The target is a DUF736 domain-containing protein from Phenylobacterium sp.

Target sequence: MTILGHFTQAGEDYAGAVRTLSLSADLRFVRAPSENERAPSHRVMTGEAECGAAWLSQDEACVLNVRLDDPSWPEPVRARLVRGRGDDLLLVWRRPAPE

Starting minibinder: GVERYYYGNKPDMINLERFTPAQRAVVEEAVEYARDFVREHGPDVRANFLIERAGDTLTVVVLFLGYVPEDEEDEENGYISVRERFVYRADQ

Here is the predicted structure of the unmutated complex.
């Protein structure tokens, strides 16, 4: 499990950054109204560009299940936004098992 | 190396002057395809553009992201992530 970045809550939104050896991006999780229960609860934005979506989690420790994608990547990245210490939120990632 | 030009969801910001006429034709094909794809799949789908050039080879990668409620087989509840590639090679 790897911490990709730190986030804070602003109303119904979350904002923060991903900082890894090869990736540095500010991200916002912007609440997206929808009549469909299965639709994402948030859109993920970097600047003006949409780079993914997130869904409310049923897990007490996890705020959002997150899917990110970029045209330069071979495949999407799945991550979770989880509660850390105090008001800190952590975007965490685990390398998928091979197969 | 490989040159990479990121345009996100703004294909009208693509600077066509940096590409040869043959390369521009492939870029224009990709943009036209993307407009049709978004029209077909609905207003919540966005196309994000990356152009890669390696020597005389040009690749346009279009990543379509968004919610399509009728896609019952999507494990992400109708959220799609679809890649299309458009390739120009000078010797072919």
């Amino acid at each position: 499990m790897t911490i990709l970045g730190h986030f804070t809550q602003a109303g119904e939104d979350y904002a923060g950054a991903v900082r890894t050896l090869s990736l540095s991006a500010d991200l916002r999780f912007v609440r997206a109204p929808s009549e469909n229960e299965r639709a994402p609860s948030h859109r993920v934005m970097t600047g003006e560009a949409e780079c993914g979506a997130a869904w409310l989690s049923q897990d007490e420790a996890c705020v959002l299940n997150v899917r990110l994608d970029d045209p330069s990547w071979p495949e999407p990245v799945r991550a979770r936004l989880v509660r850390g210490r105090g008001d800190d939120l952590l975007l965490v990632w685990r390398r998928p098992a091979p197969e | 190396g490989v040159e990479r030009y990121y345009y996100g969801n703004k294909p009208d910001m693509i600077n066509l002057e940096r590409f040869t006429p043959a390369q521009r034709a492939v870029v224009e094909e990709a943009v036209e395809y993307a407009r049709d794809f978004v029209r077909e799949h609905g207003p919540d789908v966005r196309a994000n553009f990356l152009i890669e050039r390696a020597g005389d080879t040009l690749t346009v990668v279009v990543l379509f992201l968004g919610y399509v409620p009728e896609d019952e087989e999507d494990e992400e509840n109708g959220y799609i992530s679809v890649r299309e590639r458009f390739v120009y090679r000078a010797d072919q």

All structures and effects on binding described here are a model's predictions, not measurements.

## Candidate 1: positions 27 and 50

The binder received V to I at position 27 and L to Q at position 50. Its helical V27 had no lasting target contact, while L50, on the second strand, rested against the target's P71 and S72. With this pair, predicted binding was lower, and the starting design remained the incumbent.

Q50 reached the same residues and I27 stayed off the interface. A polar amide may suit a proline ring less well than leucine does, although neither substitution was tested alone.

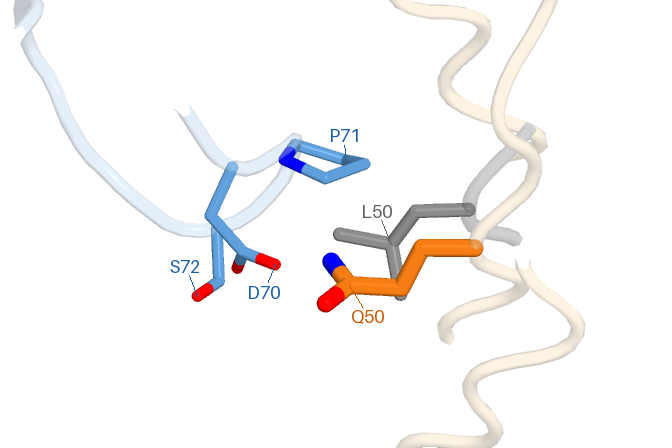
L to Q at binder position 50, with the old side chain in gray, the new one in orange and the target's D70, P71 and S72 in blue. Here and below, any dashes link polar atoms that lie close in one sampled model; some don't hold up in repeat predictions, and the text doesn't count them.

## Candidate 2: positions 63 and 65

On the binder's third strand came L to M at position 63 and L to F at position 65. L63 had lain against the target's D69, D70 and P71, and L65 against its C51 and D69. The pair was computed to be unfavorable and was dropped.

M63 kept the same partners, and F65 added the target's E50 and G52. Elsewhere contacts shifted both ways, with binder L50 losing target S72. The extra bulk may have disturbed the fit despite touching more surface.

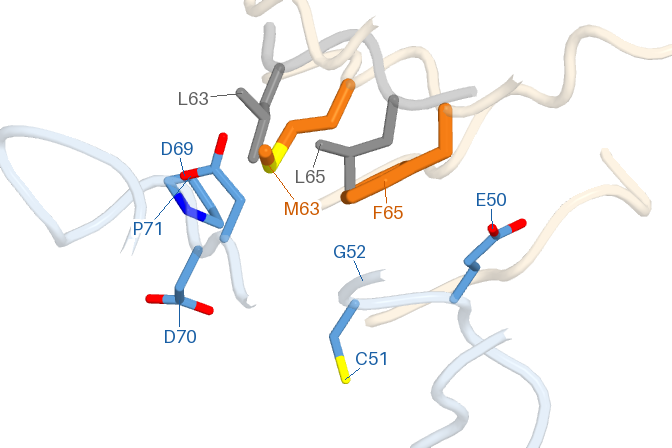
L to M at position 63 and L to F at position 65, with target E50, C51, G52, D69, D70 and P71.

## Candidate 3: positions 75 and 83

This candidate combined E to Q at position 75 with R to Q at position 83. The binder's loop residue E75 had no regular partner on the target. Its R83, on the fourth strand, formed a salt bridge with target D69 and hydrogen bonds to the backbone of target D70 and W73. When the pair was modeled, the complex was strongly destabilized, so the incumbent stayed.

Q83 still bonded to the target backbone, now including P71, but a neutral amide cannot form the salt bridge. Binder Y79 also lost its hydrogen bonds to target E50 and G52. Since Q75 touched nothing, the missing arginine was the likelier cause.

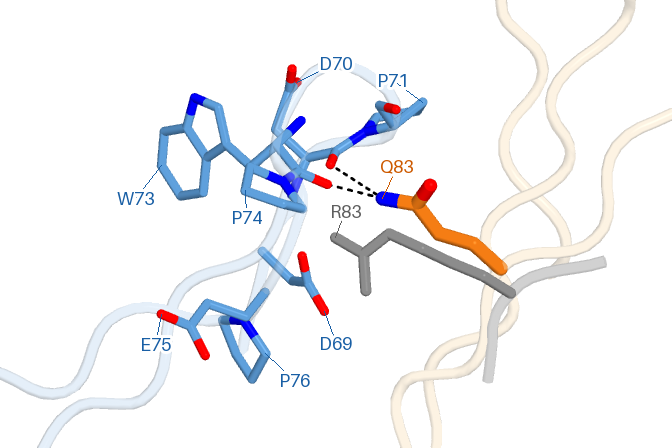
R to Q at position 83, with target D69, D70, P71 and W73.

## Candidate 4: positions 75 and 83

Here E to R at position 75 accompanied R to Q at position 83, again replacing a noncontacting glutamate and the partner of target D69. Were the binder to take on both, the expected result would be a large loss of binding. Neither was kept.

Q83 held only the backbone of target W73, and R75 found no partner. A positive charge placed elsewhere on the binder apparently could not stand in for one at position 83.

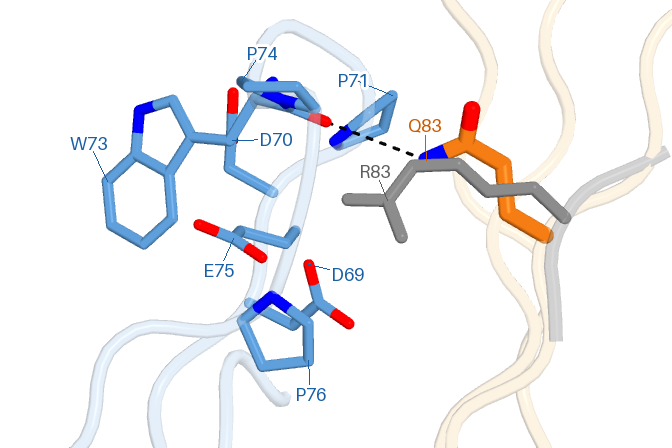
R to Q at position 83, beside the target segment including D69, D70 and W73.

## Candidate 5: position 81

The substitution was S to E at position 81, on the binder's fourth strand, where serine hydrogen-bonded to target D69. The mutant's predicted binding was diminished, and it was set aside.

E81 gained a salt bridge with target R67 but brought its negative charge close to target D69. The binder's E76 also lost its salt bridge with target R78. Replacing a hydrogen bond with repulsion probably cost more than the new pairing returned.

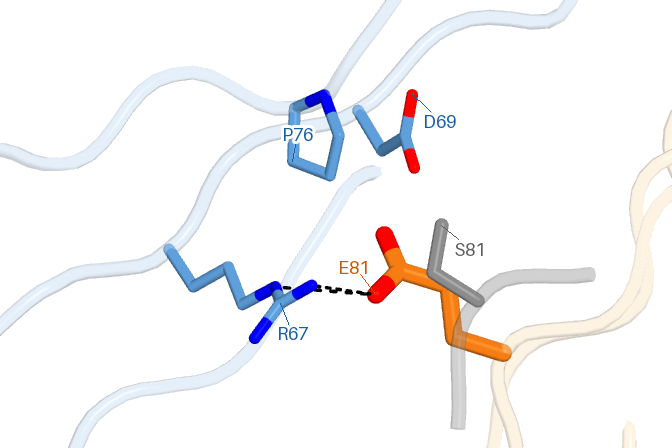
S to E at position 81, with target R67, D69 and P76.

## Candidate 6: positions 48 and 77

The binder took N to H at position 48 and N to T at position 77. N48, on the second strand, had bonded to the backbone of target E50 and touched P71, while N77, in a loop, had hydrogen-bonded to target R38. The modeled interface was likely worse than that of the incumbent, which stayed.

H48 preserved the backbone bond and added packing on target E50. T77 touched target R38 and W55 without the hydrogen bond. That loss, or the bulkier ring at 48, could have been responsible.

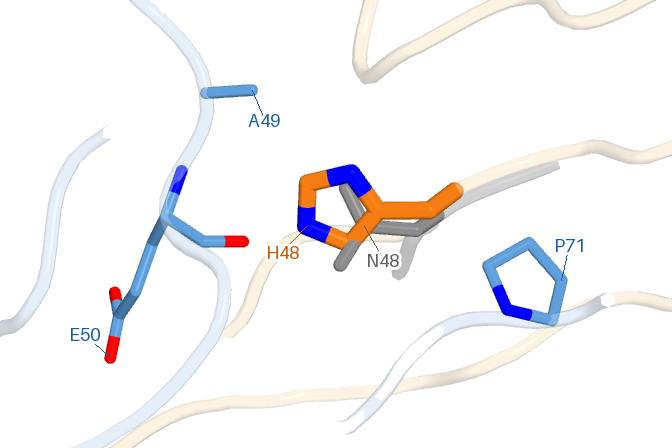
N to H at position 48, with target A49, E50 and P71.

## Candidate 7: position 83

R to N at position 83 was tried alone, replacing the binder arginine that linked target D69, D70 and W73. For this substitution, predicted binding was much lower, and it was discarded.

N83 made no lasting target contact. Asparagine is uncharged and was probably too short to reach the target loop. With nothing else changed, this candidate tied the loss directly to position 83.

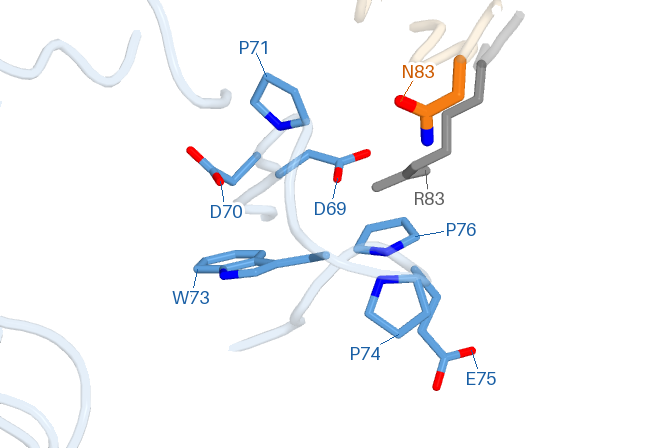
R to N at position 83, with target D69, D70, P71 and W73.

## Candidate 8: position 15

Next came N to D at position 15, a binder loop site with no persistent target contact. The computed effect was favorable, and this design became the incumbent.

D15 did not engage the target either, and the salt bridge between binder D44 and target R43 disappeared. The contacts did not explain the gain, though they suggested that this bridge was dispensable.

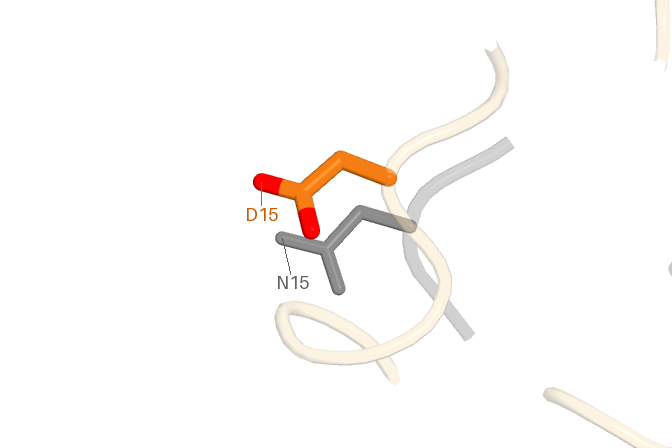
N to D at position 15, with no target residue near enough to be drawn.

## Candidate 9: position 50

L to D at position 50 replaced the binder leucine lying against target P71 and S72. When it was modeled, the complex was greatly destabilized, so the leucine was retained.

D50 touched only P71, and the return of the bridge from binder D44 to target R43 did not compensate. Covering a carboxylate with a proline ring is costly because the charge loses water without gaining a partner. This agreed with the milder setback of the glutamine-containing candidate.

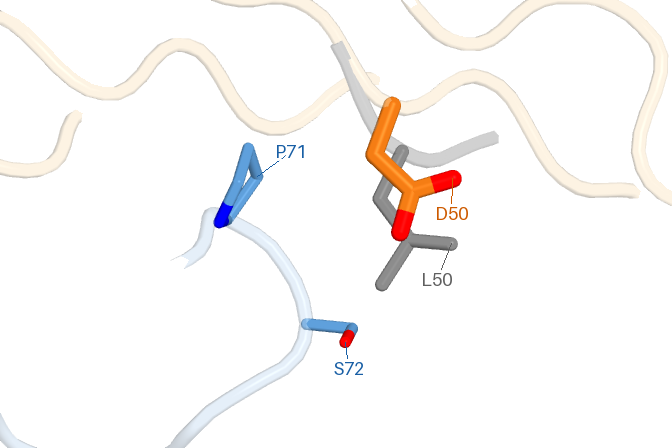
L to D at position 50, with target P71 and S72.

## Candidate 10: position 83

R to H at position 83 put an imidazole in place of the binder's salt-bridge partner for target D69. Were the binder to adopt it, the predicted result would be a severe loss of binding. The incumbent stood.

H83 kept hydrogen bonds to the backbone of target D70 and W73 and touched P71, but made no salt bridge. Histidine is mostly neutral at physiological pH, so the backbone bonds seemed insufficient without arginine's charge and reach.

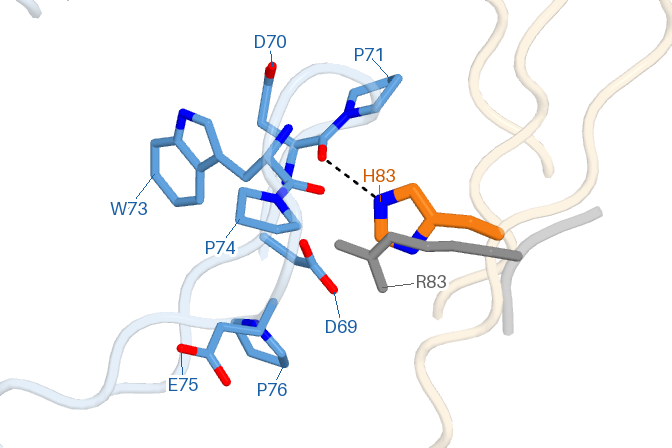
R to H at position 83, with target D69, D70, P71 and W73.

## Candidate 11: positions 46 and 50

The binder's second strand received R to W at position 46 and L to T at position 50. R46 had touched target E50 while sitting near the like-charged target R43, and L50 had covered target P71 and S72. The mutant's expected binding was sharply diminished, and it was rejected.

The model could not place this binder reliably, so no new contacts could be read. A bulky tryptophan, a smaller and more polar residue at 50, or both might have spoiled the fit.

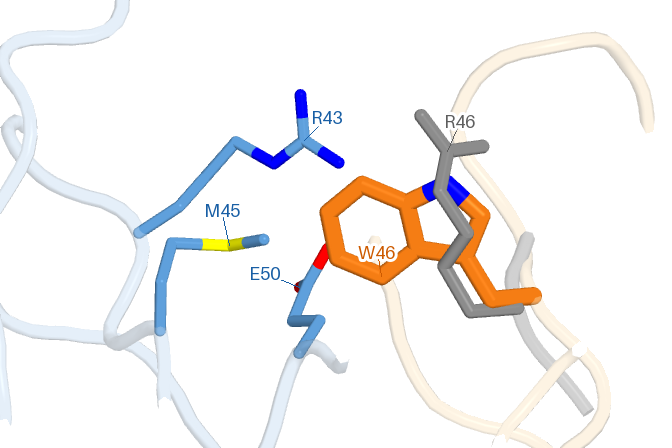
R to W at position 46, laid onto the earlier design's pose, with target R43, M45 and E50.

## Candidate 12: position 83

R to Y at position 83 exchanged the binder arginine at target D69, D70 and W73 for an aromatic residue. The predicted interface was likely far worse than the incumbent's, and arginine stayed.

No trustworthy binding arrangement emerged. Like the glutamine, asparagine and histidine tried there, tyrosine lacks a long, positively charged side chain, which plausibly accounted for the shared outcome.

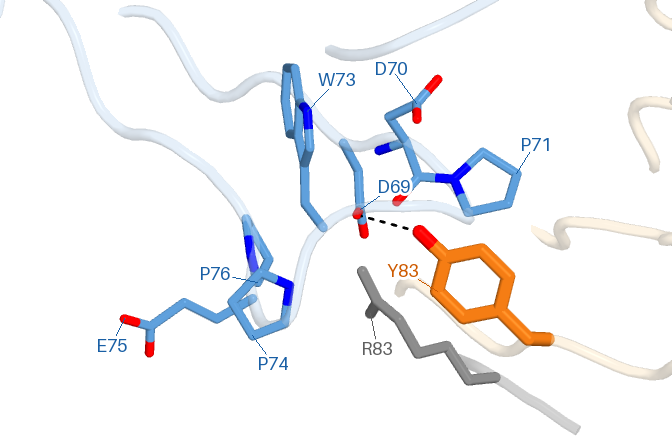
R to Y at position 83, with target D69, D70, P71 and W73.

## Candidate 13: positions 8 and 46

This candidate paired G to S at position 8 with R to A at position 46. G8, on the binder's first strand, only grazed target A49, and R46 lay against target E50, close to target R43. With both substitutions, predicted binding was higher, and they joined D15 in the new incumbent.

S8 now packed against A49, while A46 scarcely reached E50. Serine may have filled a small gap or steadied the strand, and alanine removed a likely repulsion with R43. Their separate contributions were unknown.

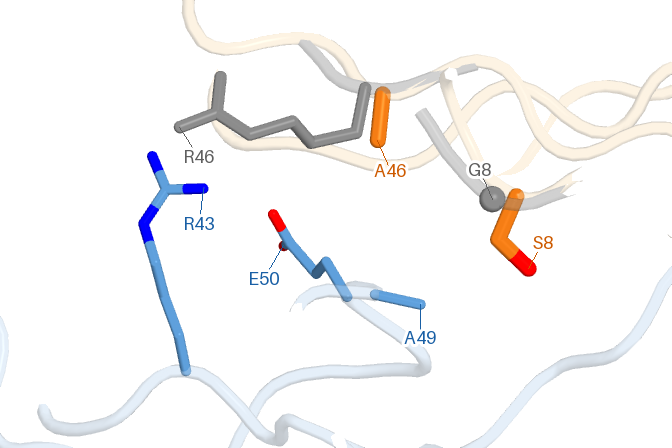
G to S at position 8 and R to A at position 46, with target R43, A49 and E50.

## Candidate 14: positions 71 and 74

In the loop between the binder's third and fourth strands came D to L at position 71 and D to E at position 74. Neither aspartate had a consistent target contact. The pair was computed to be favorable and was carried forward.

The new side chains also stayed off the target, but binder Y79 gained a backbone hydrogen bond with target R67. The altered loop may have seated the adjoining strand better, an indirect effect that could not be assigned to either substitution.

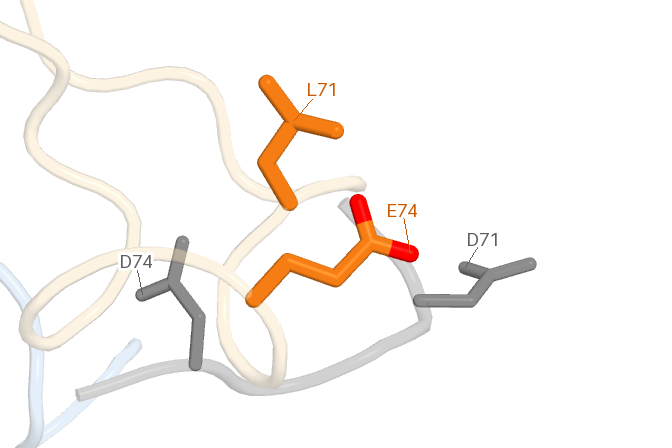
D to L at position 71 and D to E at position 74, with no target residue within drawing range.

## Candidate 15: position 37

F to Y at position 37 changed a residue of the binder's helix that had no regular target contact. When it was modeled, the complex was essentially unaffected, and the incumbent was kept.

Y37 made no contact either, so its added hydroxyl presumably had little to offer the interface.

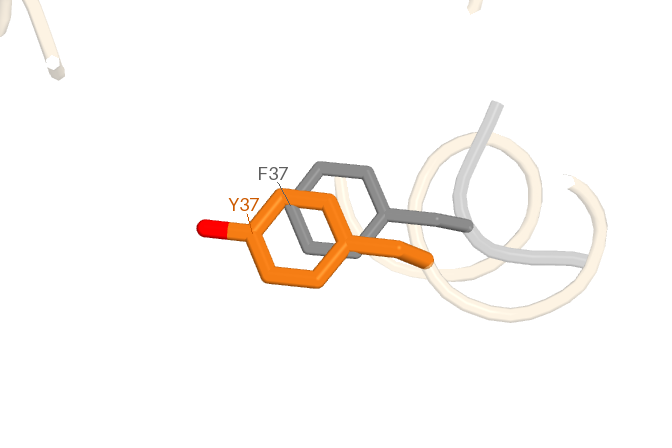
F to Y at position 37, with no target residue close enough to show.

## Candidate 16: positions 32 and 62

E to A at position 32, in the binder's helix, came with V to I at position 62, on its third strand. Neither original residue engaged the target. Were the binder to take on both, little change in binding would be expected, so they were not adopted.

Both replacements remained off the interface. Side chains alternate faces along a strand, so position 62 probably pointed away from the surface used by binder V61 and L63.

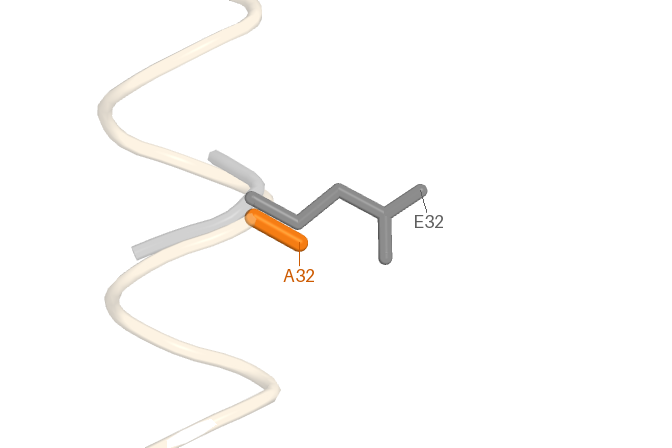
E to A at position 32, with no target residue near enough to appear.

## Candidate 17: positions 32 and 57

E to A at position 32 was combined with T to V at position 57, on the binder's third strand. Neither site had a lasting target partner. The mutant's predicted binding was roughly preserved, and the incumbent remained.

A32 and V57 gained no contacts, and valine's resemblance in shape to threonine probably made that exchange easy to accommodate.

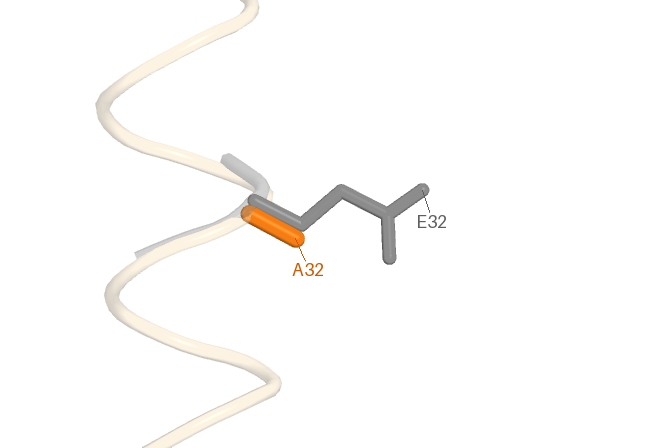
E to A at position 32, with no target residue in drawing range.

## Candidate 18: position 32

E to A at position 32 was tested by itself, removing the binder's noncontacting helix glutamate. The modeled interface was likely about equal to the incumbent's, and the substitution was left out.

A32 stayed clear of the target. Target R38 lost a salt bridge with binder E72 and gained a hydrogen bond with binder N77, suggesting that it could switch partners at little cost.

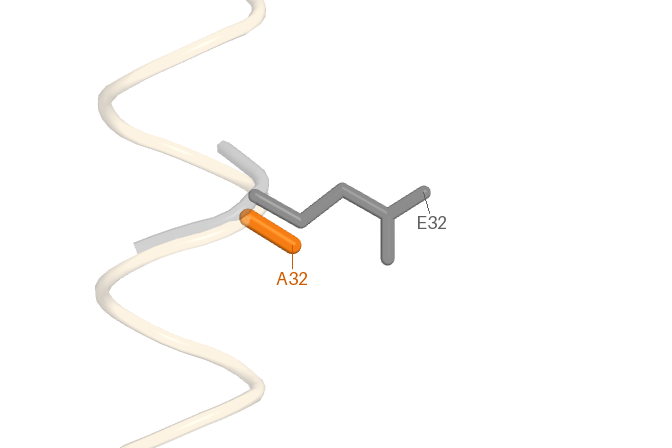
E to A at position 32, shown without target residues because none is close enough.

## The best design and what the target favors

Candidate 14 was the best overall, with a confidently modeled interface and predicted binding far better than the start. It carried G to S at position 8, N to D at position 15, R to A at position 46, D to L at position 71 and D to E at position 74.

Final sequence: GVERYYYSNKPDMIDLERFTPAQRAVVEEAVEYARDFVREHGPDVAANFLIERAGDTLTVVVLFLGYVPELEEEEENGYISVRERFVYRADQ

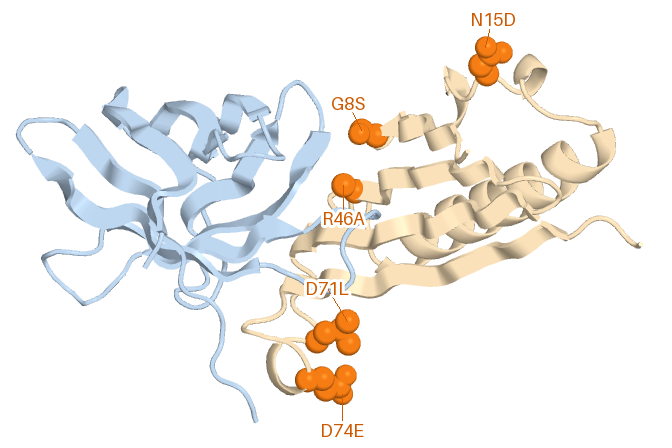
The whole final complex, with the target in pale blue, the binder in pale orange and side chains that differ from the start as orange spheres.

The predictions most clearly favored arginine at binder position 83, pairing with target D69 and bonding to the backbone of D70 and W73. Beside it, they favored a small hydrogen-bonding serine at binder position 81. Around target P71, they favored aliphatic packing from binder L50, V61 and L63, with L65 on target C51 and N48 bonding to the backbone of target E50. A small residue at each of binder positions 8 and 46 did well in combination.

Other contacts were retained without being tested. Binder Y79 lay across target G52, A53, W55 and R67 and hydrogen-bonded to E50. Binder Y6 met target P71 and S72, and binder Y67 met target N36, A39 and P40. Salt bridges joined binder K10 to target E48, binder E72 to target R38, and binder E76 to target R67 and R78.

The predictions argued against replacing binder R83, putting an acid at binder position 50 or 81, and, less certainly, making position 50 polar or enlarging positions 63 and 65 together. They favored keeping the charge pairing at target D69 and the nonpolar cover over target P71 intact while varying the edges and loops around them.